# A nanobody against an acidic surface of a PAS/PAC domain

This site on a PAS/PAC domain from Propionibacteriaceae posed a problem of mixed chemistry. Several carboxylates and an arginine lay among exposed loop backbone and small nonpolar patches, so a binder had to cover the hydrophobic surface while compensating the polar groups for the water they lost. All structures and outcomes described here were predicted by computation, and none was checked by experiment.

Target sequence: MEHAELLSRTVDQAGDAIVVIDREGLVRAWNRKAEELFGHKGADMLGEPLTAMIPERLRAPHDKGFKAAMDSGHLASDGRARRTKALRPDGSTVYVTMTFAVVTDAEGQALGSVAVAREWVRDA

Starting nanobody (VHH): QVQLVETGGGLVQPGGSLRLSCAASGFTFEINRMGWARQVPGKGLEWVSYIKVNGKTAYQSSVKGRFTISRDNAKSTVYLQMNSLKPEDTAVYYCARVDFKYPGGKEILYMDYWGQGTQVTVSS

Co-folded model of the target and the binder:
Amino acid sequence: MEHAELLSRTVDQAGDAIVVIDREGLVRAWNRKAEELFGHKGADMLGEPLTAMIPERLRAPHDKGFKAAMDSGHLASDGRARRTKALRPDGSTVYVTMTFAVVTDAEGQALGSVAVAREWVRDA
Amino acid sequence: QVQLVETGGGLVQPGGSLRLSCAASGFTFEINRMGWARQVPGKGLEWVSYIKVNGKTAYQSSVKGRFTISRDNAKSTVYLQMNSLKPEDTAVYYCARVDFKYPGGKEILYMDYWGQGTQVTVSS
């Protein structure tokens, strides 16, 4: 198995949801767990902006934060896990624990971002 | 300044064909969804077709199989190929920039900019 194929299969089969967005805000990766957690099919999300999964009132704050991260190459969150919410195709909300990182080239320029997420489960 | 300019309308006999073009400027075309709407005489505005960033398309049931939407990102242009035209296709056709809102999980088509329109008349 080629090294690149192993890495691609590793991302797809990772135990948490992985979503990658390029500098322009288009989805470049949507792994198996992302399909399960968010309910959106990879075929529907790849090459599209994230608008379908972001609640309307959160789109502007998300876009602002994303632009700032792409411009600077860094995040204020420092990779800390944060709770947030996303829309599933049926209109239900899923609450997730998510980490977020800017992916940079060797010169420190942002190439995009990666989010790693799992369902946040409240103690009942 | 967002500008959308439709061309290609005209008078055509039933069963004929027309190709509409829409030249776009004032926004980043290749990361935006585009579509067509029409104003039928004596009726309200109705959507006709849209094309997403990833190339996926949708059509109103009355035109599916007869109309084909396409885009050329290098030319910032969206097209509507209209075949097998019927008198009920007579309308002013508008090019539009398309977005979606998801109140309660229901996908609602939204057009935030559109052109001045081009007349299509299907008559013997």

Residues are numbered sequentially along each chain, with no antibody numbering scheme. Each design carried one substitution and was compared with the template, meaning the best design up to that point.

## Contacts along CDR1 and CDR3

E30R left the binder's predicted hold on the target tighter than that of the starting design. Glu30, in CDR1, had no lasting partner, whereas Arg30 formed a salt bridge with Glu24 in a target loop. Exchanging a negative charge for a positive one near this carboxylate probably accounted for the gain, and the design became the template.

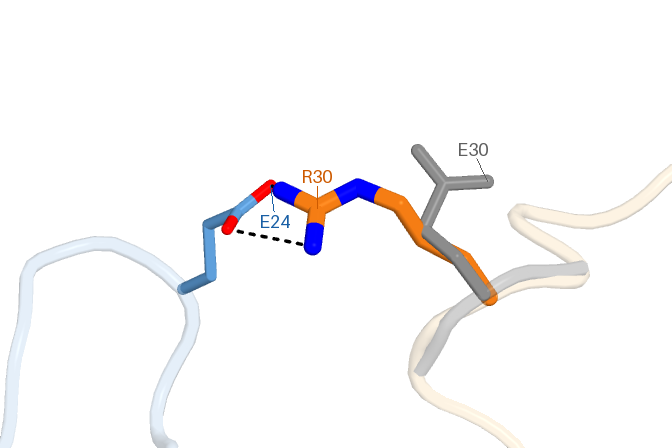
E30R beside target Glu24, with the old side chain in gray, the new one in orange and the target in blue. Dashes in these pictures mark polar contacts in a single prediction; the description keeps to bonds found in a majority of the models.

In the presence of Y102W, modelled binding appeared greatly diminished. Tyr102 of CDR3 had rested against target Ala52 and Leu87, but with tryptophan the binder could not be placed reliably. The larger indole may not have fitted the space that held the phenol ring, and Tyr102 was kept.

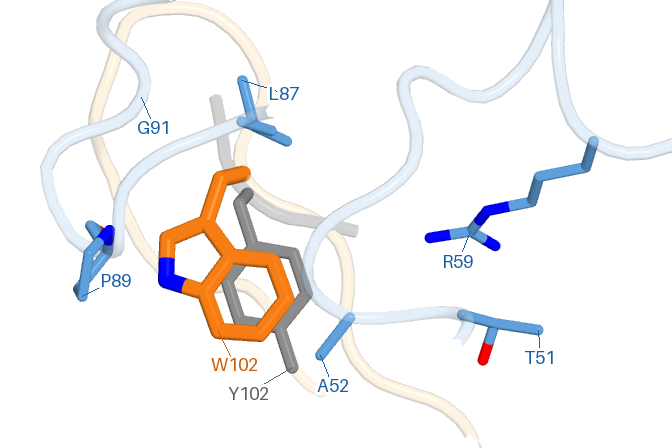
Y102W with target Thr51, Ala52, Arg59, Leu87, Pro89 and Gly91.

I31L left predicted binding essentially unchanged. Both isomers lay against target Glu24 and Leu26, which suggested that this CDR1 position accepted an aliphatic side chain of that size wherever it branched. The template retained Ile31.

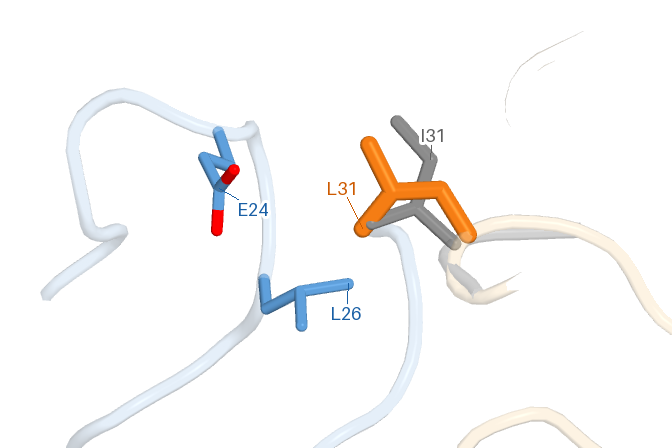
I31L with target Glu24 and Leu26.

K101H was expected to come out behind the template if tested. Lys101 in CDR3 only grazed Glu56, on a target helix, while histidine lay against that residue and hydrogen bonded to it. The added contacts did not explain the loss, although giving up a positive charge near an acidic surface may have contributed. Lys101 stayed.

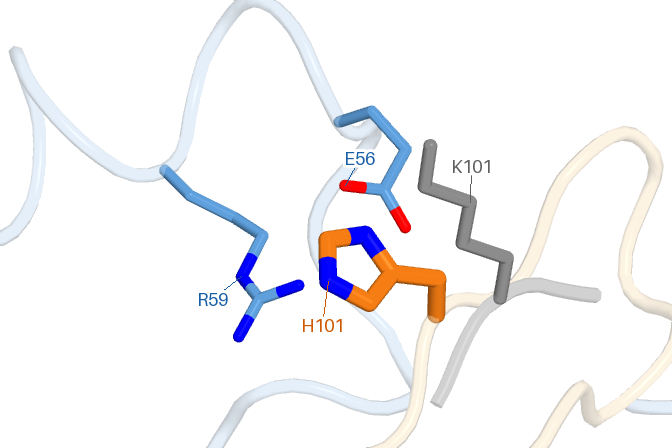
K101H with target Glu56 and Arg59.

## The target's Glu48 loop and the edges of the site

Introducing K52Q gave much looser binding in the prediction. Lys52 of CDR2 had lain against target Glu48, and the glutamine design had no dependable bound arrangement. Although the lysine made no salt bridge, its long chain and positive charge plausibly suited the glutamate better than a neutral amide did, and it was kept.

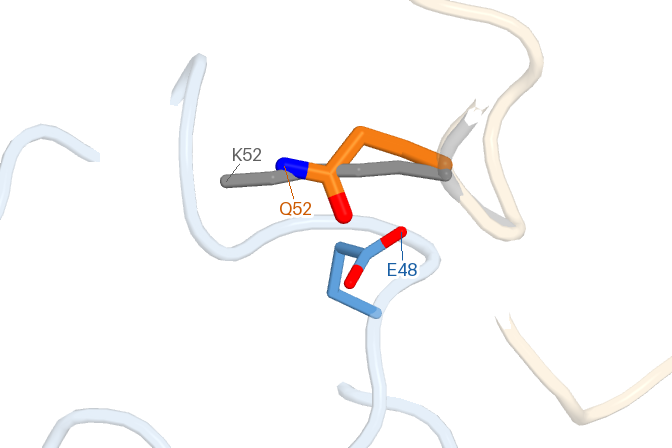
K52Q laid onto the template's pose, with target Glu48.

N54V left the computed grip on the target far looser than the template's. Asn54 in CDR2 had hydrogen bonded to the backbone of target Leu46, fitted against Gly47 and Glu48, and made a backbone hydrogen bond with Glu48. No convincing complex emerged with valine, whose branched, nonpolar side chain presumably could not replace the amide along this loop. Asn54 remained.

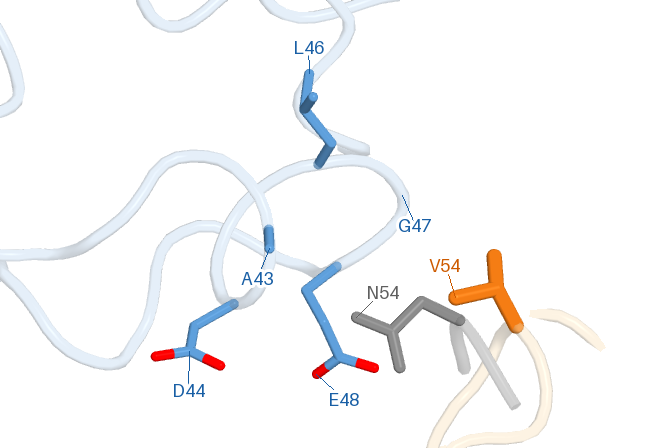
N54V laid onto the template's pose, with target Ala43, Asp44, Leu46, Gly47 and Glu48.

With G104L present, binding appeared diminished in the model. Gly104 of CDR3 had brushed target loop residues Asp90 and Gly91, and leucine kept only the faint contact with Gly91. Elsewhere, binder Lys56 lost a hydrogen bond to the backbone of target Ala43. The hydrophobic side chain may have shifted how the binder sat, and it was not carried forward.

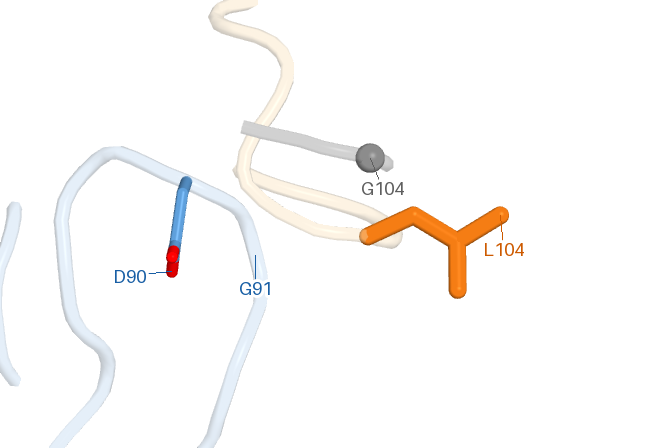
G104L with target Asp90 and Gly91.

R33Y was predicted to weaken binding severely. Arg33 in CDR1 had formed a salt bridge with target Glu48, leaned on Pro49 and hydrogen bonded to Thr51. With tyrosine, the binder's position became uncertain. A rigid, neutral ring probably could not reproduce the charge and reach of arginine, which stayed in the template.

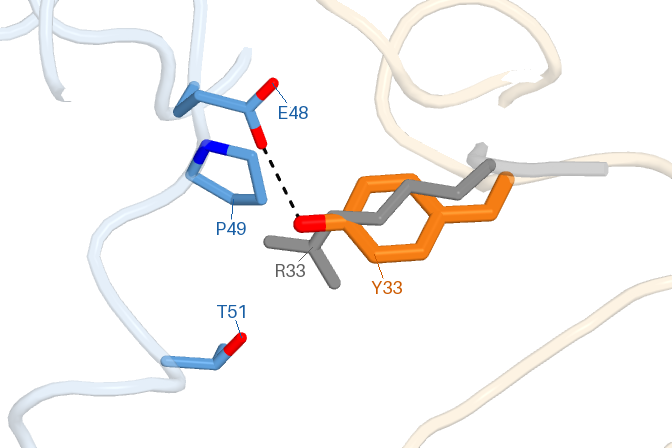
R33Y with target Glu48, Pro49 and Thr51.

If tested, N54T was expected to fall far behind the template. Like valine, threonine gave no trustworthy complex in place of the fit of binder Asn54 along target Leu46, Gly47 and Glu48. A hydroxyl was therefore not enough, and the position seemed to need the amide's reach or to reject branching close to the backbone. Asn54 was again retained.

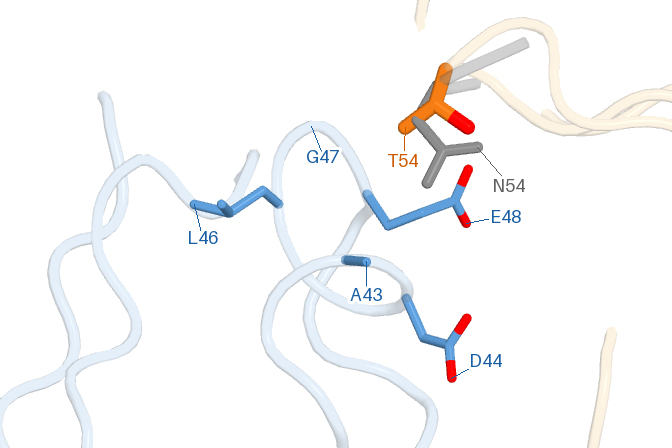
N54T laid onto the template's pose, with target Ala43, Asp44, Leu46, Gly47 and Glu48.

When R30Q was introduced, the model showed looser binding. The salt bridge from binder Arg30 to target Glu24 gave way to a glancing contact, and Arg30 was kept. Glutamine is polar but uncharged, so the result suggested that the benefit of E30R came at least partly from the positive charge, beyond simply removing an acid.

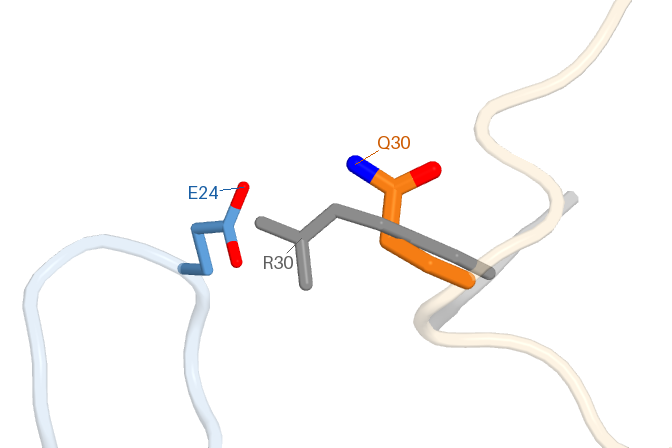
R30Q with target Glu24.

K52Y left the predicted hold much looser than in the template. Where binder Lys52 had rested on target Glu48, tyrosine yielded no well-defined binding mode and was dropped. Neither an amide nor an aromatic ring had replaced the lysine, consistent with a preference for a flexible cation beside that glutamate.

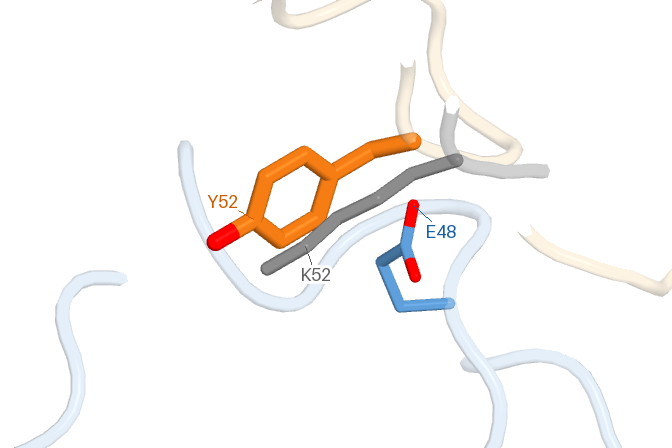
K52Y with target Glu48.

## CDR3 and the CDR2 flank

In the presence of G104N, computed binding appeared about the same. Asparagine skimmed target Asp90 and Gly91 just as binder Gly104 had. Glycine was thus not essential, and the earlier cost of leucine more likely reflected its particular shape or hydrophobicity. The template kept Gly104.

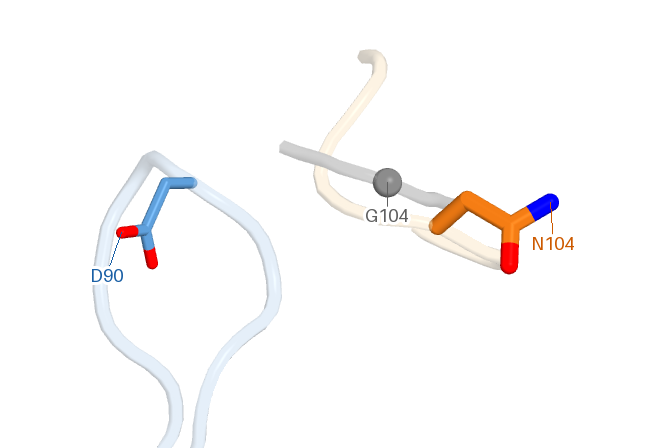
G104N with target Asp90.

F100V sharply weakened modelled binding. Phe100 in CDR3 had engaged target Arg59 through a backbone hydrogen bond, which valine could in principle also make, yet the design could not be positioned with confidence. The contacts did not explain this. The ring may have supported the conformation of CDR3, and Phe100 was retained.

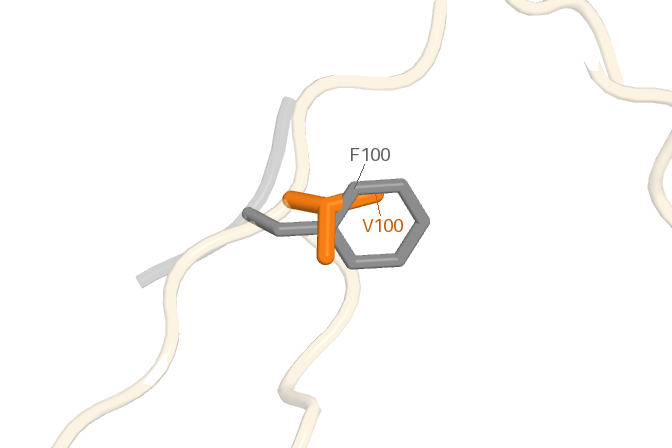
F100V, with no target residue close enough to be drawn.

L109P was expected to come out ahead of the template in a test. Neither leucine nor proline at this CDR3 position touched the target consistently, so the contacts offered no explanation. Proline restricts backbone rotation and might have steadied the loop in its bound shape. This design became the template, carrying Arg30 and Pro109.

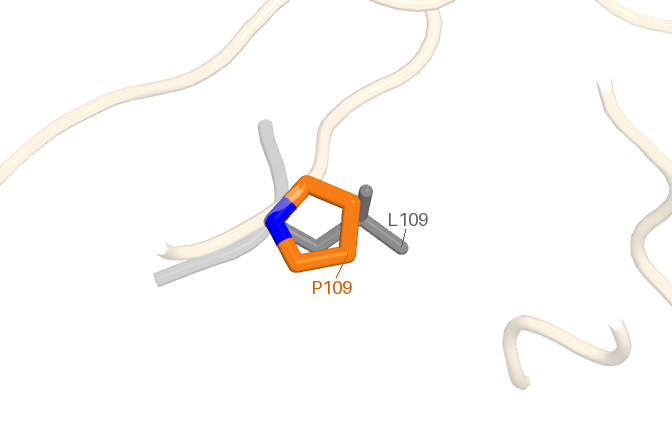
L109P, with no target residue near enough to be shown.

Introducing K56I produced tighter predicted binding. Lys56 in CDR2 had formed a salt bridge with Asp44 on a target helix, whereas isoleucine made only light contact with target Ala43 and Asp44. These contacts alone did not account for the gain. An exposed salt bridge can contribute little once the cost of shedding water is paid, and isoleucine may have better supported the local backbone. Ile56 joined Arg30 and Pro109 in the template.

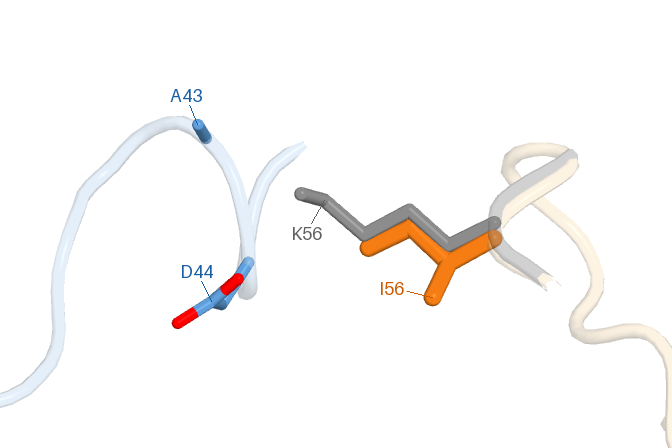
K56I with target Ala43 and Asp44.

## CDR1 across the target's strand and loops

R33Y, made on this updated template, left the modelled hold far looser. Binder Arg33 had still engaged target Glu48, Pro49 and Thr51, while also lying near the like charge of target Arg59. Tyrosine again gave no reliable complex, suggesting that the arginine's contacts outweighed any repulsion. Arg33 stayed.

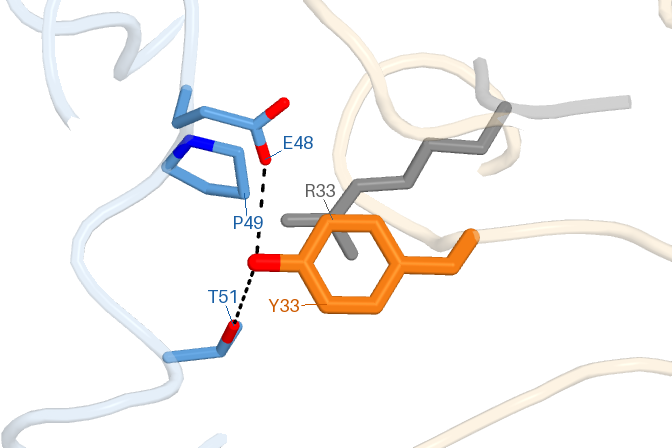
R33Y on the updated template, with target Glu48, Pro49 and Thr51.

With I31P in place, predicted binding appeared diminished. Proline preserved the contact with Leu26 on the target strand but lost the one with target Glu24, which both isoleucine and leucine had made. Its compact ring probably lacked their reach, or its constrained backbone altered CDR1. Ile31 was kept.

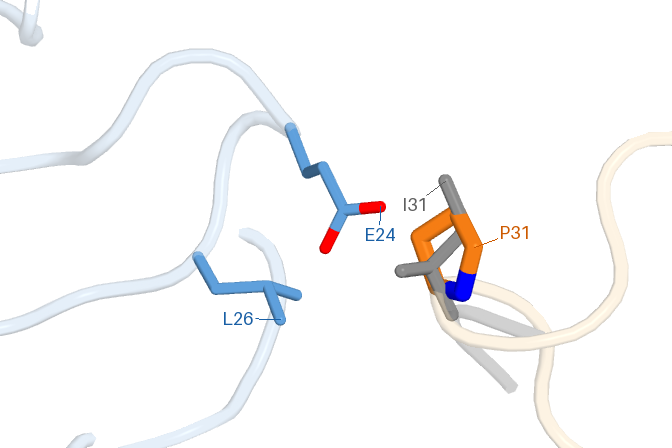
I31P with target Glu24 and Leu26.

R33D was computed to weaken binding drastically. No credible bound structure remained once binder Arg33 was replaced, and the substitution was discarded. Aspartate would bring a negative charge toward target Glu48, and it was probably too short to reproduce the contacts with target Pro49 and Thr51.

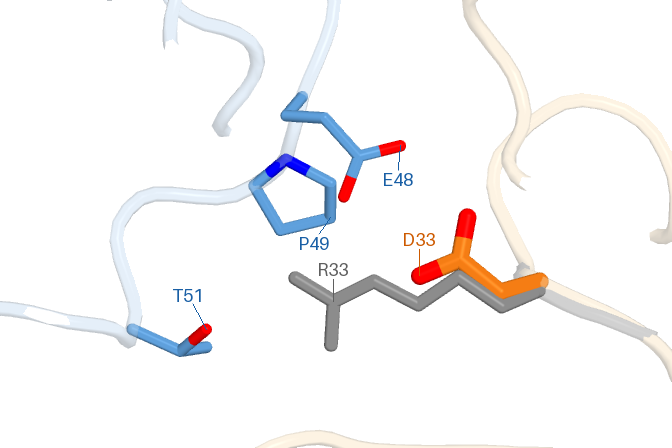
R33D laid onto the template's pose, with target Glu48, Pro49 and Thr51.

## The interface as a whole

The best design combined E30R, K56I and L109P. It was predicted to bind far better than the starting nanobody, and its interface was modelled with confidence.

Final sequence: QVQLVETGGGLVQPGGSLRLSCAASGFTFRINRMGWARQVPGKGLEWVSYIKVNGITAYQSSVKGRFTISRDNAKSTVYLQMNSLKPEDTAVYYCARVDFKYPGGKEIPYMDYWGQGTQVTVSS

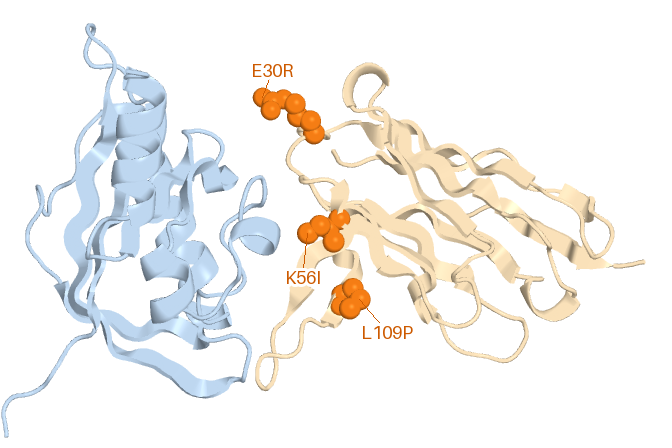
The final complex, with the target in pale blue, the binder in pale orange and the side chains that differ from the start as orange spheres.

The predictions favored a binder centered on the target loop around Glu48. On the binder, this meant arginine at 33 for the salt bridge and the hydrogen bond to target Thr51, lysine at 52 alongside the glutamate, and asparagine at 54 to bond with the backbone of target Asp44 and Leu46. Nearby, they favored a positive Arg30 facing target Glu24, and isoleucine or leucine at 31 over target Leu26. Binder Val53, against target Leu26 and Pro49, and binder Asp99, paired with target Arg59, also belonged to the interface but were never varied.

In CDR3, the predictions preferred Phe100, Lys101 and Tyr102 to the alternatives tried, and accepted glycine or asparagine at 104 more readily than leucine. They also favored Ile56 and Pro109, which had little or no direct contact with the target. They weighed most heavily against removing the binder's positive charge at 33 or 52, placing a beta-branched residue at 54, shrinking Phe100 to valine and enlarging Tyr102 to tryptophan.